Fitting a minibinder to a Clostridium DUF6075 protein

The surface covered by this binder was mostly helical, a spread of aliphatic and aromatic side chains mixed with polar groups and bordered by loops. It belonged to a DUF6075 family protein from Clostridium, and a 93-residue minibinder lay against it with three helices. All structures and binding effects here were computed, and would need confirming by experiment.

Target sequence: MLKLISRETKDRYSKILKEMGVIGEGVLEKNKVAALYIICAKENLWDNRKLLFDLSNQNIKEEGFKLVKGKGNRALVLLAFNLFNSYKDDETDVFSIVQKIDRQDRDIVINAINIIWTAA

Starting binder: SEAKLAEDIAKDVVEEAKKRFPEKIGDNYKKLNRLQQLLAPLIALLMDKDSLSEEAYKFVKKLFANGMNMEFGISKEEAKKAFEEAMKKYGDN

The predicted pose of the binder on its target:
Amino acid sequence: MLKLISRETKDRYSKILKEMGVIGEGVLEKNKVAALYIICAKENLWDNRKLLFDLSNQNIKEEGFKLVKGKGNRALVLLAFNLFNSYKDDETDVFSIVQKIDRQDRDIVINAINIIWTAA
Amino acid sequence: SEAKLAEDIAKDVVEEAKKRFPEKIGDNYKKLNRLQQLLAPLIALLMDKDSLSEEAYKFVKKLFANGMNMEFGISKEEAKKAFEEAMKKYGDN
Repeated sequence: MLKLISRETKDRYSKILKEMGVIGEGVLEKNKVAALYIICAKENLWDNRKLLFDLSNQNIKEEGFKLVKGKGNRALVLLAFNLFNSYKDDETDVFSIVQKIDRQDRDIVINAINIIWTAA
Repeated sequence: SEAKLAEDIAKDVVEEAKKRFPEKIGDNYKKLNRLQQLLAPLIALLMDKDSLSEEAYKFVKKLFANGMNMEFGISKEEAKKAFEEAMKKYGDN
């Protein structure tokens, strides 16, 4: 059931690696890869990537969550933050977060979890 | 509901793993609970009318086995057997 990652998402990911100064052999931890994938996979999150992620320190920006419009988009941000460092907001666990994600974005969630548990 | 069923399945799979691999899991329940937390939504997203297609079942089984191997060093084949045992109570879904 692994869904193909679009060329657009792959191009965004390559660009954000360049913006972080990650050099070609840069193997980020899977939790960072999963979080960045989510940001790249959704246009609204991609457009706000610098509000959501500190590119210089390679760390999430929790305050950026509040600036994201739409309950579904905010749920994707909470998932990205949770995959990054197990961040939880308002005592909401991963399952509760996923319940709020728009149906059209379900493949993003599946792919992000697959990144966490991919052996290679 | 599918959400409740998915949570029950994830819990049963993790409990079967606890029974089979106590030495490898030890008291590292934080890692195991995390795996359960990711497994439940994965199952819920892949379910259709309270069942998993054969393709979805194989995918979830593979990811669970990868997760158990990565976190605890449990062989993928043994983890798959634990998954299969836990799923027996849910029929051929």

Each step made substitutions in the reference, the best binder up to that point.

Step 1 changed E to Q at position 7 and L to V at position 63, and was predicted to improve binding. In the binder's first helix, Q7 lay against target F95 as the glutamate had, but without a charge. In the third, V63 kept target W117 and lost N114, while binder E71 gained a hydrogen bond to W117. Both substitutions were carried forward.

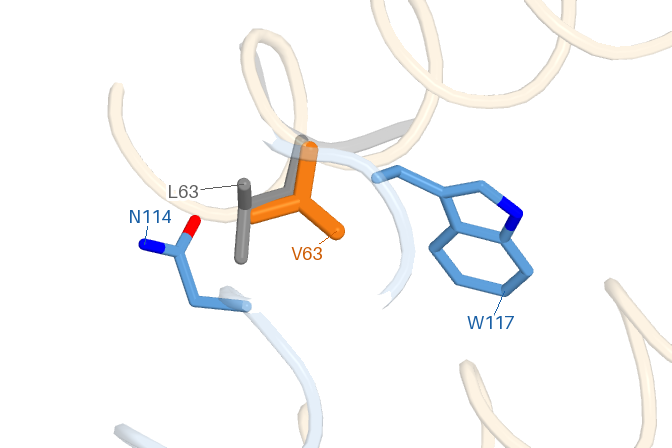
L to V at position 63 beside target N114 and W117, with the old side chain gray, the new one orange and target residues blue. Throughout, dashed lines are the polar contacts of just the one model drawn; the text goes by what most predictions agree on, which may be fewer bonds.

Step 2 combined R to K at position 34, L to I at 35, F to Y at 59 and V back to L at 63, and ranked higher. In the second helix, K34 kept a hydrogen bond to target N82 and added a salt bridge with D89. Y59 gave up packing on target L2 and I110 but hydrogen-bonded to N114, while I35 and L63 stayed on W117. The new polar pairings may have helped, and all four substitutions entered the reference.

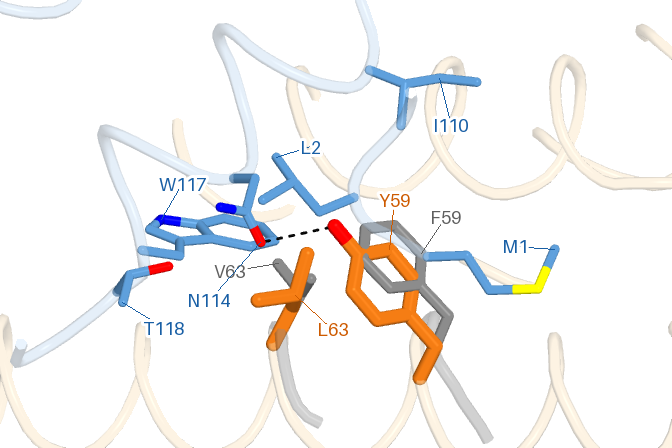
F to Y at position 59 and V to L at 63, with target M1, N114 and W117.

Step 3, P to V at position 41 and D to Y at 92, was superior by the score. The proline had touched target F95 and V98, whereas valine nestled among V94, V98 and I113. It also restored a backbone NH to the second helix. Binder position 92, in a loop, made no lasting contact either way, so valine seemed the likelier contributor. Both were kept.

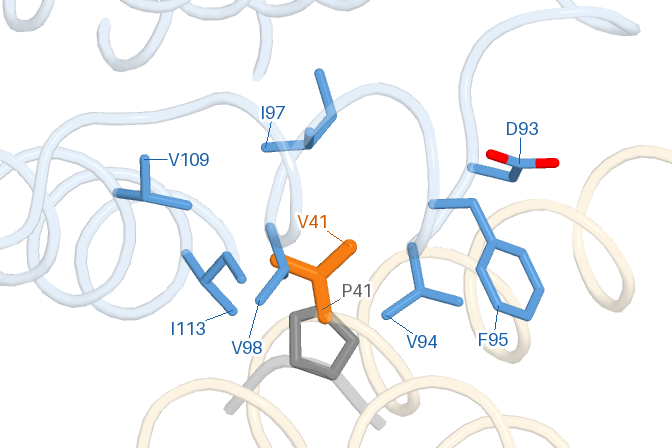
P to V at position 41, among target V94, F95, V98 and I113.

Step 4, K to F at position 34 and L to V at 45, was computed to be strongly unfavorable. F34 found target Y87 and I116 but could not replace lysine's polar links to N82 and D89. V45 retained target R106 and I110 while losing V98 and V109. Either change could have been responsible, and neither was kept.

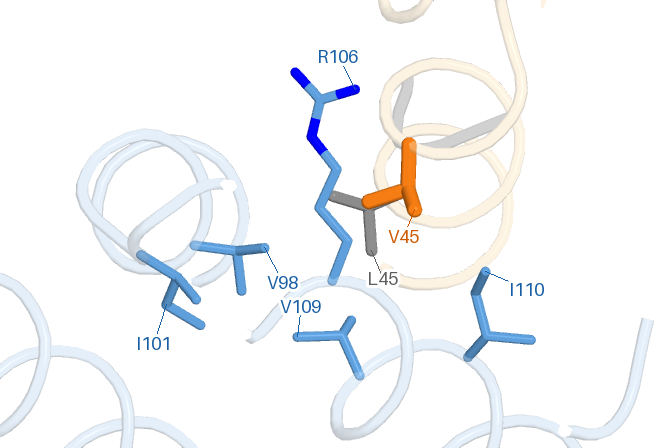
L to V at position 45, near target V98, R106, V109 and I110.

In step 5, Y to T at position 59 and L to H at 63 ranked lower than the reference. The short threonine only grazed target M1 and made no hydrogen bond to N114. H63 kept leucine's partners, target N114 and W117, though a polar ring may have suited them less well.

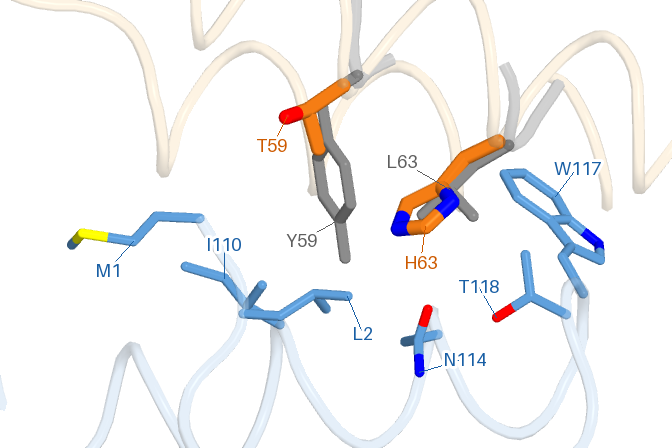
Y to T at position 59 and L to H at 63, with target M1, N114 and W117.

Step 6 changed L to I at position 42 and L to T at 63, and was predicted to impair binding greatly. I42 held target I113 but lost I110, and T63 held W117 but lost N114. Valine at 63 had shed that same contact in an improved design, so threonine's polarity or the altered shape at 42 seemed a more plausible cause.

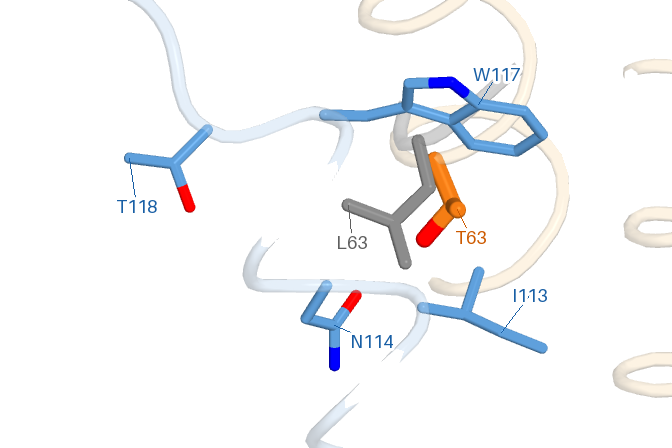
L to T at position 63, beside target N114 and W117.

Step 7, L to E at position 38 and L to M at 63, was far inferior by the score. E38 hydrogen-bonded to target W117 but left L83, while M63 preserved leucine's contacts. Putting a charge in this oily spot probably cost more than the bond repaid. Binder K34 also lost its salt bridge.

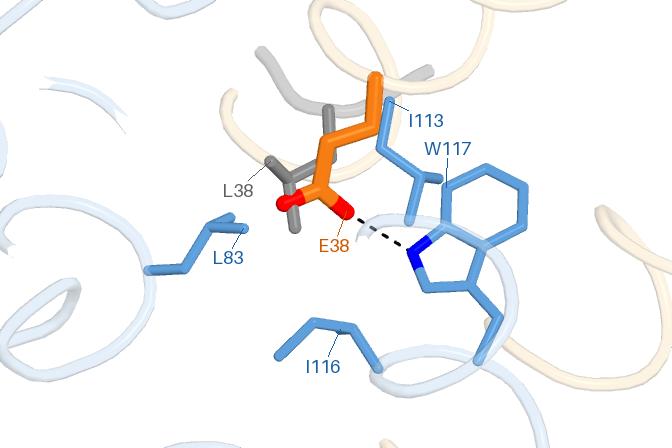
L to E at position 38, near target L83 and W117.

Step 8 brought K to Y at position 30, L to W at 42, Y to T at 59 and M to I at 70, and ranked much lower. Y30 gained hydrogen bonds to target S86 and D89, and W42 extended to N114. However, T59 lost steady contact with the target, and I70 kept W117 but not target K30. The damage could not be assigned to any one substitution.

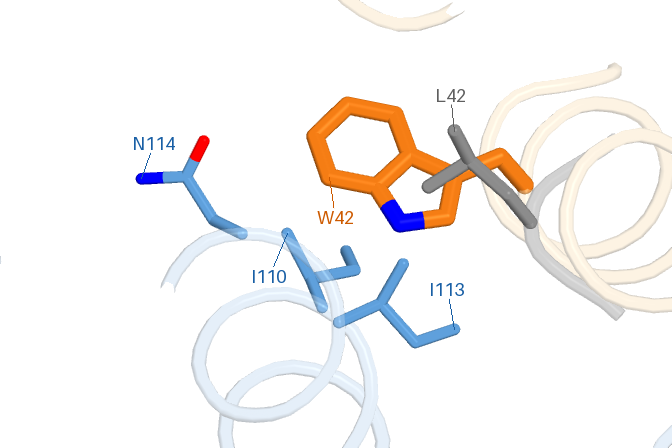
L to W at position 42, with target I110, I113 and N114.

For step 9, L to V at position 42 and G to Y at 67, the computed effect was highly unfavorable. Like isoleucine, V42 touched target I113 but missed I110. Y67 packed against target W117, which glycine had scarcely reached, and binder M70 lost that contact, perhaps crowded out by the new ring.

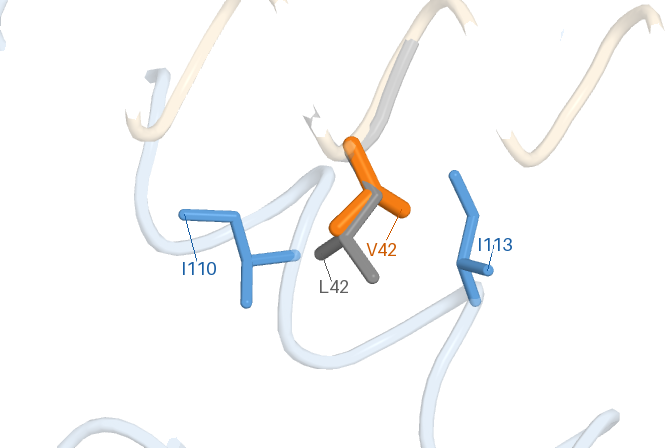
L to V at position 42, beside target I110 and I113.

Step 10, S to N at position 53 and F to I at 64, was predicted to impair binding severely. Loop residue S53 had only brushed target M1, and F64 had only brushed W117. Neither replacement made steady contact. These small differences did not explain the result, though the binder's own fold may have suffered.

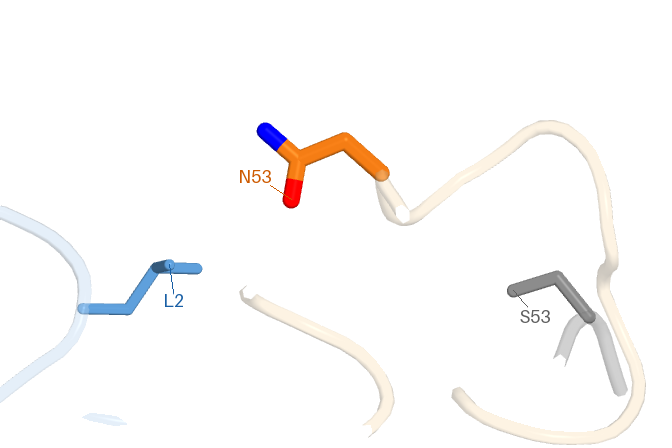
S to N at position 53 near target L2, with the old binder laid onto the new pose.

Step 11 changed L to M at position 42 and N to T at 66, and was inferior by the score. M42 still lay on target I110 and I113. T66 stayed against target W117 but lacked asparagine's hydrogen bond to its backbone, a possible reason for the decline.

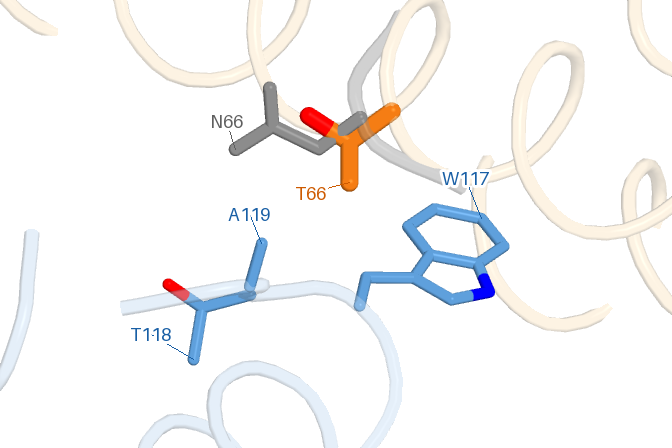
N to T at position 66, with target W117, T118 and A119.

Step 12, A to Y at position 40 and A to E at 44, ranked lower. The alanines had sat against target V94 and V98, respectively, but both larger replacements touched F95 instead. The binder's first helix lost contacts there, suggesting that the added bulk displaced it.

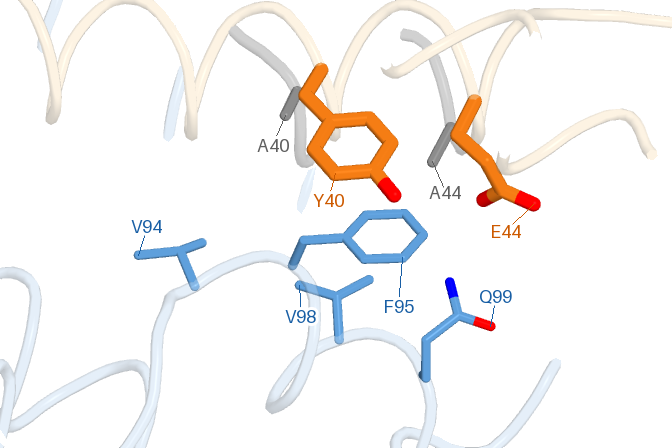
A to Y at position 40 and A to E at 44, near target V94, F95 and V98.

In step 13, V to Y at position 41 and L to W at 42 were computed to be very unfavorable. The original pair had covered target V94, V98, I110 and I113. Adjacent large rings may not have fitted there, but the predicted pose was too uncertain to interpret.

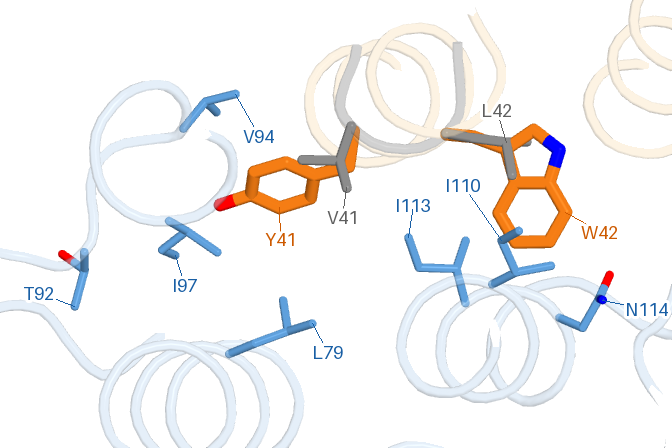
V to Y at position 41 and L to W at 42, with target V94, I110 and I113.

Step 14 combined V to A at position 41, L to A at 45, Y to L at 59 and G to A at 67, and ranked about level with the reference, which stayed in place. A41 retained only target V98, A45 only I110, and L59 only M1. A67 packed on target W117, and binder K30 gained a salt bridge with target D90, perhaps compensating. Neither a long side chain at 45 nor the hydrogen bond from 59 appeared indispensable.

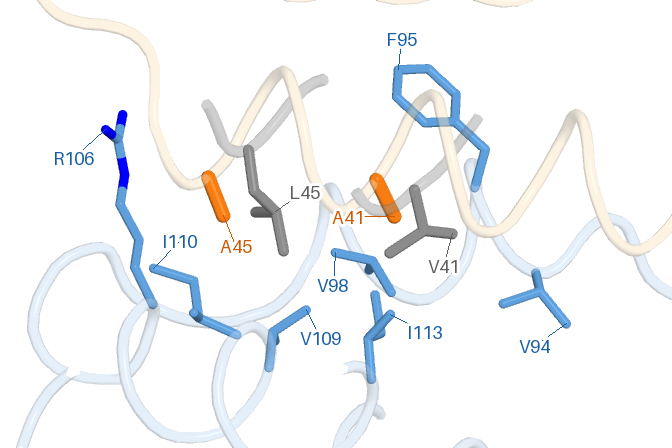
V to A at position 41 and L to A at 45, with target V94, V98, V109, I110 and I113.

Step 15, A to R at position 3 and Q to E at 37, was predicted to impair binding. R3 kept alanine's contacts with target F95 and Q99. E37 lost glutamine's hydrogen bonds to the backbone of target D89 and T92, plausibly because a carboxylate cannot donate them, and binder K34 lost its salt bridge.

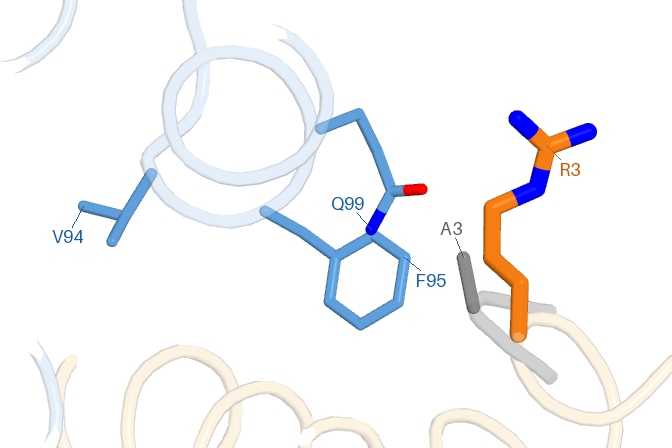
A to R at position 3, beside target F95 and Q99.

Step 16, L to Q at position 39 and M to Y at 70, was inferior by the score. L39 had been only marginally in touch with target W117, but M70 had packed against both it and target K30. Neither replacement held a contact, so flexible methionine may have fitted this edge better than a rigid ring.

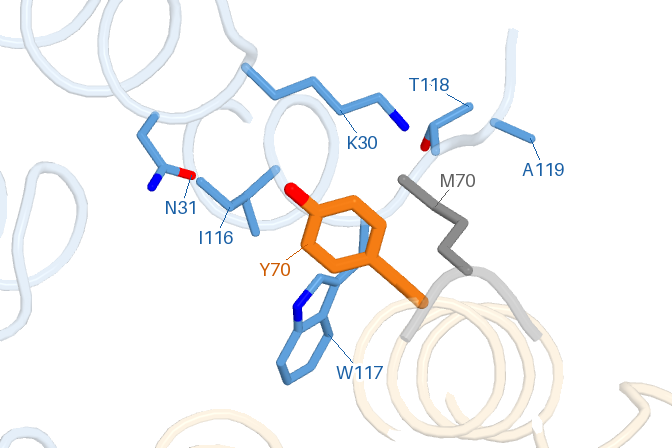
M to Y at position 70, near target K30 and W117.

The best design overall came from step 3. It ranked far above the start, had a confidently predicted interface, and carried the new residues Q7, K34, I35, V41, Y59 and Y92.

Final binder: SEAKLAQDIAKDVVEEAKKRFPEKIGDNYKKLNKIQQLLAVLIALLMDKDSLSEEAYKYVKKLFANGMNMEFGISKEEAKKAFEEAMKKYGYN

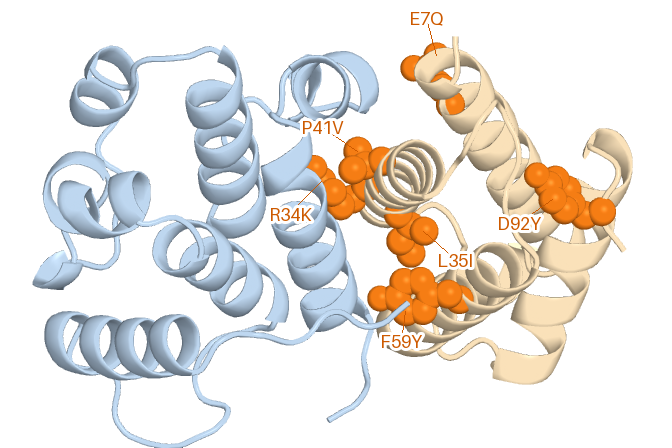
The whole final complex, with the target pale blue, the binder pale orange and side chains that differ from the start as orange spheres.

Since substitutions always came in groups, the preferences at single positions remained inferences. The predictions favored an aliphatic second helix, with V41, L42 and L45 covering target V94, V98, V109, I110 and I113, and small alanines at 40 and 44. Around target W117, they favored hydrophobic I35, L38, L63 and M70. At the rim, they favored hydrogen-bond donors: K34 for target N82 and D89, Q37 for the backbone of D89 and T92, N66 for the backbone of W117 and, less strictly, Y59 for N114.

Smaller side chains at 41 and 45 were tolerated in one combination, whereas every design that replaced L42 ranked lower. The predictions also argued against glutamate at 37 or 38, polar residues at 63, threonine at 59, and added bulk at 40, 41 and 44.